# Fitting an antibody to an SMI1/KNR4 family protein

How does an antibody grip a surface that is greasy in one place and charged in the next? This largely helical site on an SMI1/KNR4 family protein sets leucines, alanines and aromatic rings beside acids and arginines. Covering nonpolar groups generally pays, but taking water from a charge is costly unless a partner replaces it. All structures and outcomes here come from computation, not from laboratory measurement.

Target: MAGSDRERAAEGWIWNENVQPFLALLARYAGYDFDDTDWQAVELGLEATDDEHPDRWHSYPLVGSDHHVEVHLAHAVGGDEVSVRVAGTCNPELLLRADTLIAAFATRLVA

Starting antibody Fv: VH: QVQLQESGPGLVKPSETLSLTCTVSGFSLENHLWHWVRQAPGKGLEWLGVIVSDGVTYYNTPFTSRLTISVDTSKNQFSLKLSSVTAADTAVYYCARRDGSALLHWGQGTLVTVSS VL: EIVLTQSPDFQSVTPKEKVTITCRASQSVGSSLHWYQQKPDQSPKLLIKHASTLESGIPSRFSGSGSGTDFTLTINSLEAEDAATYYCQQGKKFPFTFGQGTKLEIK

Numbering runs sequentially along each chain, and antibody residues carry the label VH or VL. At the start, VH L33 lies against target A104 and F105, VH V52 against target L101, and VL F94 against target P21 and L25. Salt bridges join VH D54 to target R97 and VL K93 to target D36. Each mutant is compared with the parent sequence, meaning the best design so far, and its mutations carry forward only if it does better.

## 1. VH N31G and VH H32Y

Q: Should we expect VH N31G with VH H32Y to boost binding?

A: No, expect a steep decline. In the parent's CDR-H1, VH N31 rests on target A103, while VH H32 grazes target A104, L109 and V110. The mutant cannot be placed reliably. Glycine may loosen the loop, or tyrosine may crowd it.

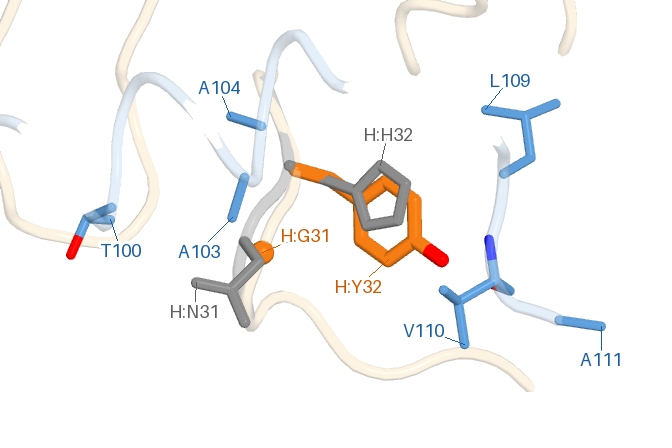
VH N31G and H32Y are overlaid on the parent's pose near target A103, A104 and L109, with old side chains gray, new ones orange and target residues blue. These views use one predicted model apiece and draw its polar contacts as dashes; only those that persist from model to model count as bonds in the text.

## 2. VH D54S and VL G91K

Q: Does a mutant with VH D54S and VL G91K bind better or worse than the parent sequence?

A: Far worse, by prediction. VH D54 pairs with target R97 and lies against T100, whereas serine holds no lasting contact. The antibody adopts a different pose, with VL K91 pairing with target D35 and D38. New salt bridges apparently need not repay the loss of an existing arrangement.

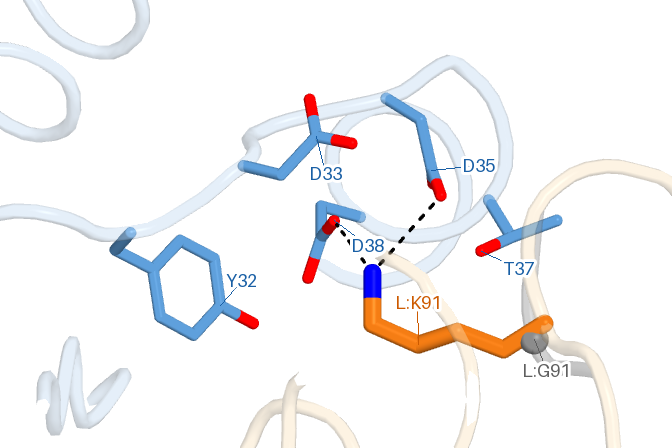
VL G91K appears near target D35, T37 and D38, with the parent overlaid on the mutant's pose.

## 3. VL S32R and VL F94L

Q: How do VL S32R and VL F94L look for binding?

A: Poor; predicted binding deteriorates sharply. The parent's VL S32 brushes target E17, and VL F94 covers target P21 and L25. Arginine near an acid sounds attractive, but no dependable pose emerges, so contacts cannot tell us which mutation is responsible.

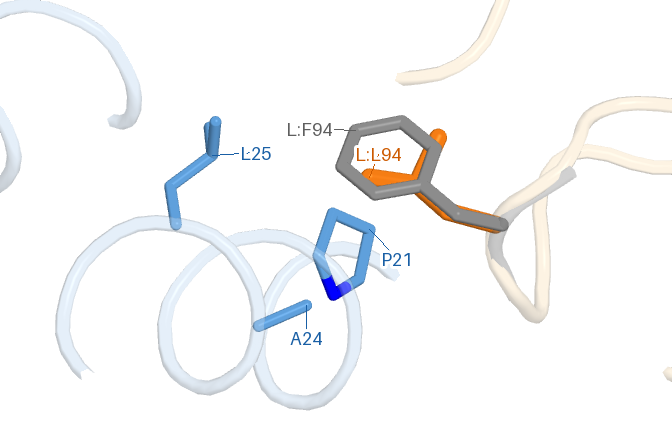
VL F94L is overlaid on the parent's pose beside target P21, A24 and L25.

## 4. VH N31D and VH S53F

Q: What is your call on VH N31D with VH S53F: keep, cut or indifferent?

A: Cut; modelled binding worsens greatly. VH N31 sits on target A103 and VH S53 skims target T100, but the mutant's placement is uncertain. Perhaps a charge beside alanine is costly, or the ring lacks room.

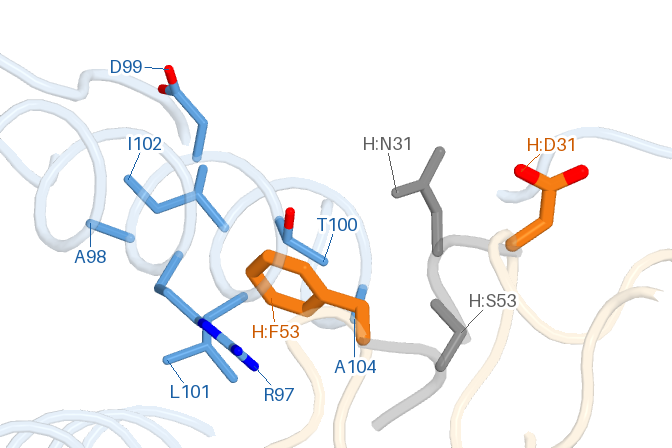
VH N31D and S53F are overlaid on the parent's pose near target T100, L101 and A104.

## 5. VH G100R and VL F94L

Q: Should we expect a boost from VH G100R with VL F94L?

A: Yes, a boost is predicted. In CDR-H3, VH G100 only grazes target E17 and N18. Arginine lies against target W15, forms salt bridges with E17 and D80, and makes a backbone hydrogen bond with N18. VL L94 still covers target P21 and L25 and adds a backbone hydrogen bond with Q20, while VL H50 stops leaning on target E17.

A long cation between acids plausibly explains the gain, although it is not tested alone. VL F94L also appears in mutant 3, so its companion evidently matters. Both mutations enter the parent sequence.

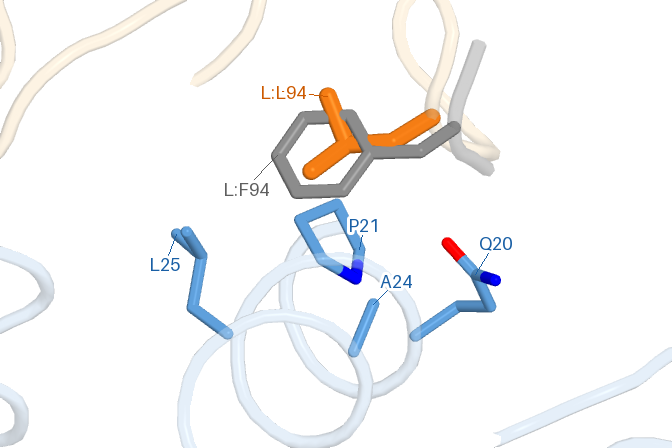
VL F94L is shown with target Q20, P21 and L25.

## 6. VH N31G and VH V52I

Q: Suppose we order VH N31G with VH V52I. Is binding better or worse?

A: Worse; predicted binding drops steeply. The parent's VH N31 meets target A103 and VH V52 meets target L101, but the mutant has no trustworthy pose. VH N31G now features in two setbacks, which casts suspicion on glycine without clearing the bulkier isoleucine.

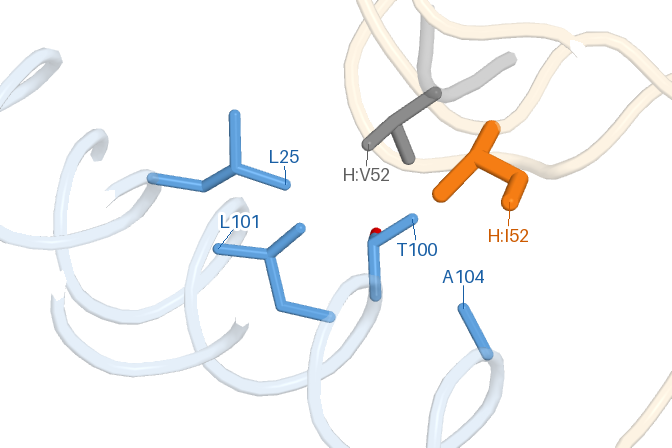
VH V52I is shown with target L25, T100 and L101.

## 7. VH Y58H and VL K93R

Q: How does VH Y58H with VL K93R look?

A: Very poor for predicted binding. VH Y58 rests on target A24, and VL K93 runs along target Q20 and W39 to pair with D36. The mutant cannot be positioned with confidence. Both swaps look mild, yet a smaller ring or a broader cation may spoil the fit.

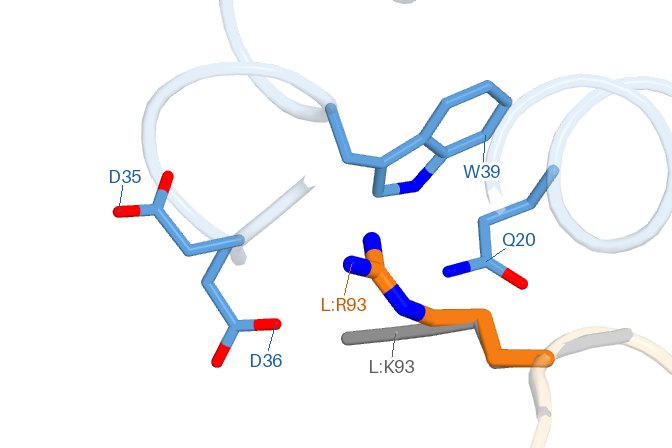
VL K93R is overlaid on the parent's pose near target Q20, D36 and W39.

## 8. VL K92W and VL L94F

Q: Keep, cut or indifferent: VL K92W with VL L94F?

A: Keep; computed binding improves. In CDR-L3, VL K92 only skims the surface, whereas tryptophan presses against target E17 and W39 and hydrogen-bonds to E43. The restored VL F94 makes the same contacts as leucine, and VH S101 gains a backbone hydrogen bond with target E17.

Tryptophan offers a broad face and a ring NH donor, which probably suit this aromatic and acidic patch, though the mutations are not separated. Both enter the parent sequence alongside VH R100.

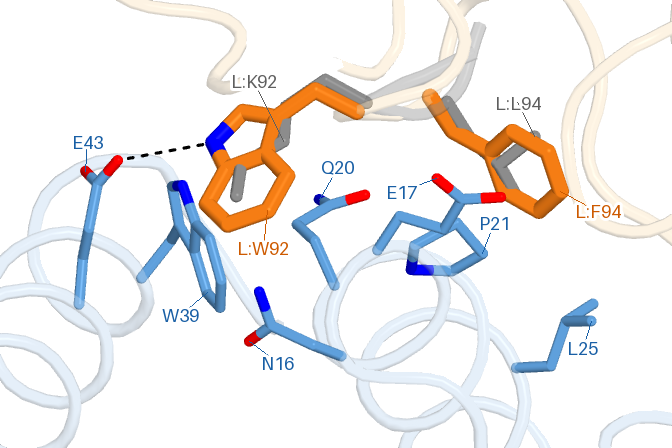
VL K92W and L94F are shown with target E17, P21, L25, W39 and E43.

## 9. VH R100D and VL S32T

Q: Are VH R100D and VL S32T likely to strengthen binding?

A: No, expect a large decline. The salt bridges from VH R100 to target E17 and D80 vanish, and aspartate puts a negative charge beside E17, presumably repelling it. VL T32 touches target E17 without serine's hydrogen bond. Farther away, VH D54 loses its salt bridge to target R97.

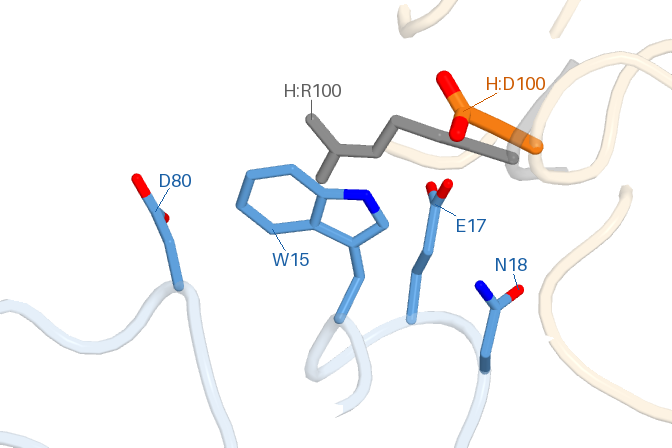
VH R100D is shown with target W15, E17 and D80.

## 10. VH T57S and VL W92K

Q: Does the mutant carrying VH T57S and VL W92K hold the target more or less tightly than the parent sequence?

A: Much less tightly, as modelled. VL W92 engages target E17, W39 and E43, but lysine merely brushes N16. VH position 57 loses its faint contact with target L25 and R28, and the pose shifts. Losing the tryptophan seems the likelier cause, in line with mutant 8.

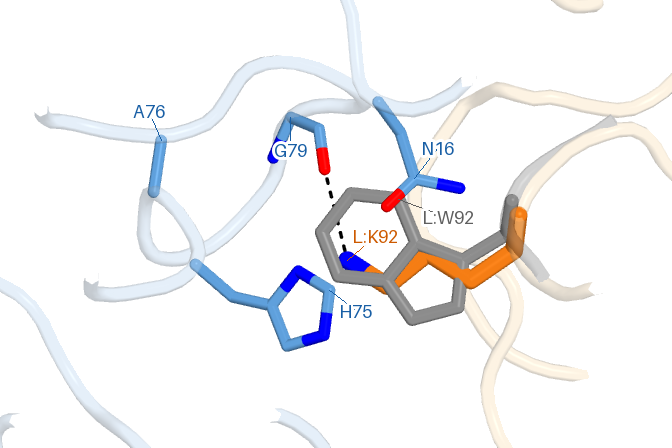
VL W92K appears near target N16, H75 and G79, with the parent overlaid on the mutant's pose.

## 11. VH V52A and VH S101D

Q: What is the outlook for VH V52A with VH S101D?

A: Poor; predicted binding deteriorates, though less than in mutant 10. VH V52 fits against target L25 and L101, while alanine hardly reaches L101, and VH L33 and V56 take up contact with target L25. VH D101 trades serine's hydrogen bonding to target E17 for a like charge beside it. Hydrogen bonds from VL S32 to target E17 and VL W92 to target E43 also disappear. Poorer filling and repulsion may both contribute.

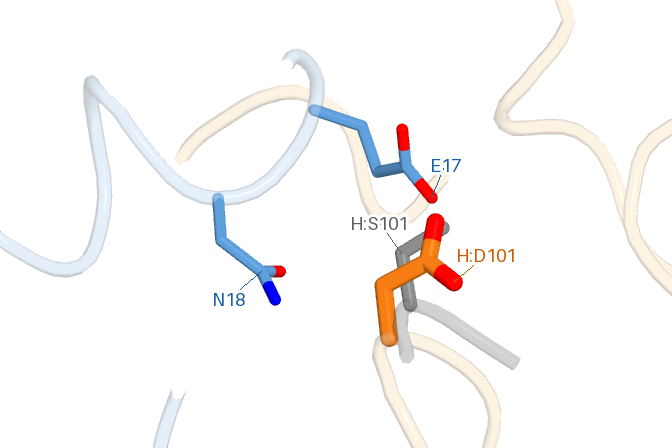
VH S101D is shown with target E17 and N18.

## 12. VH Y58L and VL S32R

Q: Would you keep VH Y58L with VL S32R, cut it, or shrug?

A: Cut it; expected binding falls sharply. In the parent, VH Y58 covers target A24 and VL S32 hydrogen-bonds to target E17. The mutant finds no convincing pose. Leucine may not replace a flat ring, and another arginine may crowd an acid already paired with VH R100.

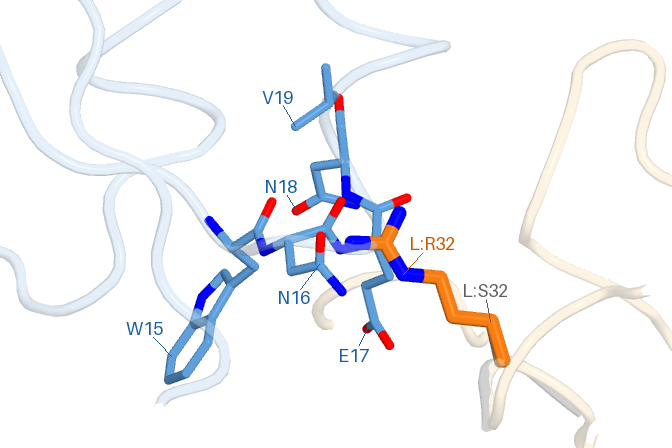
VL S32R is overlaid on the parent's pose near target N16, E17 and N18.

## 13. VH R100L and VL S32I

Q: Should VH R100L with VL S32I boost binding?

A: No, a steep decline is predicted. VH L100 touches target W15 and R108 but cannot make arginine's salt bridges. VL I32 meets target E17 without a hydroxyl to offer it. Even with no repulsion, stripping this acid of polar partners appears costly.

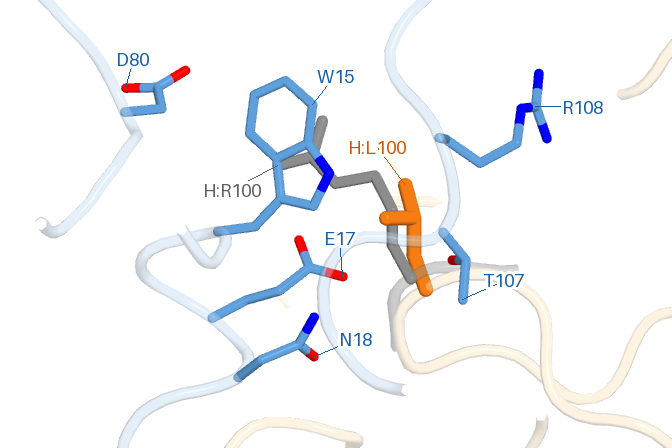
VH R100L is shown with target W15, E17, D80 and R108.

## 14. VH S101A and VL S28D

Q: If we order VH S101A with VL S28D, is binding better or worse?

A: Worse; computed binding drops a long way. VH S101 hydrogen-bonds to target E17, whereas alanine keeps no stable contact. The pose shifts, and VH D54 loses its pairing with target R97. VL position 28 has no persistent contact either way, which points to the missing hydroxyl, although added negative charge could act at a distance.

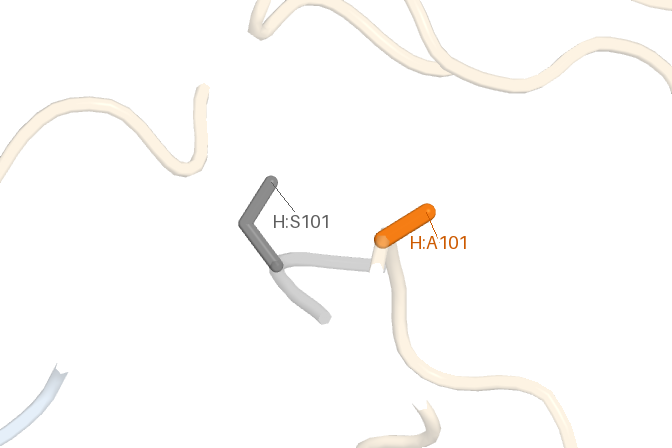
VH S101A is shown with the parent overlaid on the mutant's pose and no target residue near enough to draw.

## 15. VL S28K and VL K93Y

Q: How do VL S28K and VL K93Y look?

A: Poor, with a large predicted loss. VL S28 has no regular target partner, while VL K93 pairs with target D36 and lies along Q20 and W39. The mutant's pose is unresolved. Tyrosine cannot form that salt bridge, and a lysine elsewhere apparently does not compensate.

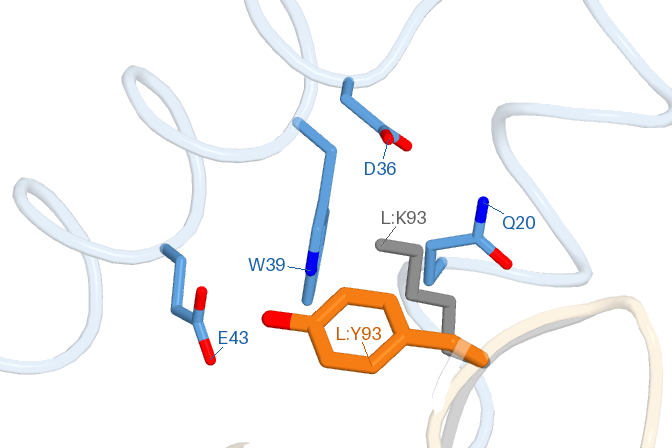
VL K93Y is overlaid on the parent's pose near target Q20, D36 and W39.

## 16. VH D54K and VL F94H

Q: Your call on VH D54K with VL F94H: keep, cut or indifferent?

A: Cut; predicted binding is far weaker. VH D54 bonds with target Y29 and R97, and VL F94 covers target P21 and L25. No reliable pose results. Lysine would presumably repel target R97, while histidine brings polarity to a greasy patch.

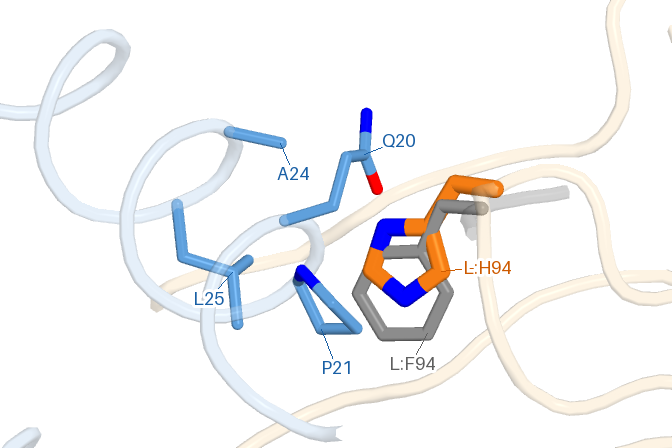
VL F94H is overlaid on the parent's pose beside target Q20, P21 and L25.

## 17. VH R100M and VL H50W

Q: Can we expect a boost from VH R100M with VL H50W?

A: No, expect a sharp decline. VH R100 pairs with target E17 and D80, and VL H50 hydrogen-bonds to target E17. The mutant cannot be placed securely. Methionine offers length without charge, and tryptophan may be too large here.

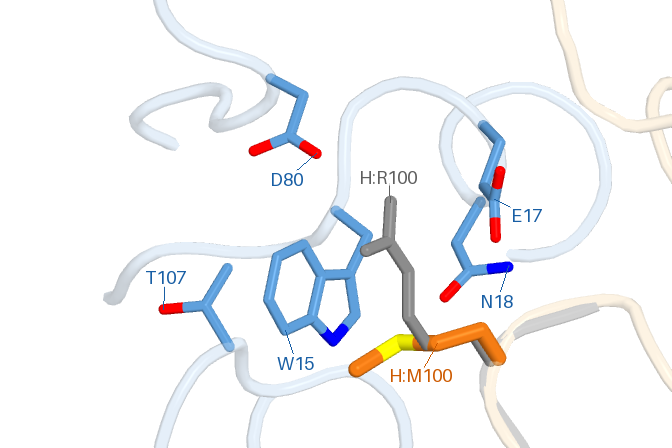
VH R100M is overlaid on the parent's pose near target W15, E17 and D80.

## What this target asks of a binder

The best design is mutant 8, predicted to bind far better than the start, with a confidently modelled interface. It carries VH G100R and VL K92W, with VL position 94 back at phenylalanine.

Final sequence: VH: QVQLQESGPGLVKPSETLSLTCTVSGFSLENHLWHWVRQAPGKGLEWLGVIVSDGVTYYNTPFTSRLTISVDTSKNQFSLKLSSVTAADTAVYYCARRDRSALLHWGQGTLVTVSS VL: EIVLTQSPDFQSVTPKEKVTITCRASQSVGSSLHWYQQKPDQSPKLLIKHASTLESGIPSRFSGSGSGTDFTLTINSLEAEDAATYYCQQGWKFPFTFGQGTKLEIK

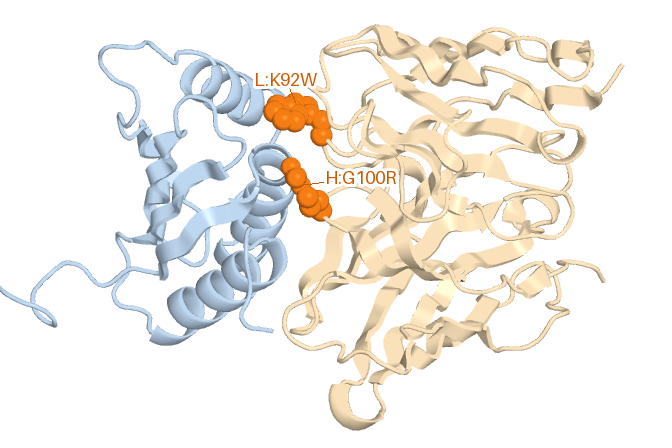
The final complex shows the target in pale blue and the antibody in pale orange, with VH R100 and VL W92 as orange spheres.

The predictions favor surrounding target E17 with polar partners: arginine at VH 100, which also reaches target D80, small hydroxyls at VH 101 and VL 32, and histidine at VL 50. They favor tryptophan at VL 92 against target W39 and E43, lysine at VL 93 facing target D36, and aspartate at VH 54 facing target R97.

The nonpolar surface is covered by VL F94 on target P21 and L25, where leucine makes similar contacts, VH V52 on target L25 and L101, VH Y58 on target A24, and VH L33 on target A104 and F105.

Because the mutations come in pairs, single-position preferences remain inferences. With that caution, the predictions argue against placing acids beside target E17, replacing its polar partners with greasy ones, breaking the flanking salt bridges, shrinking VH V52 or Y58, or putting glycine at VH 31.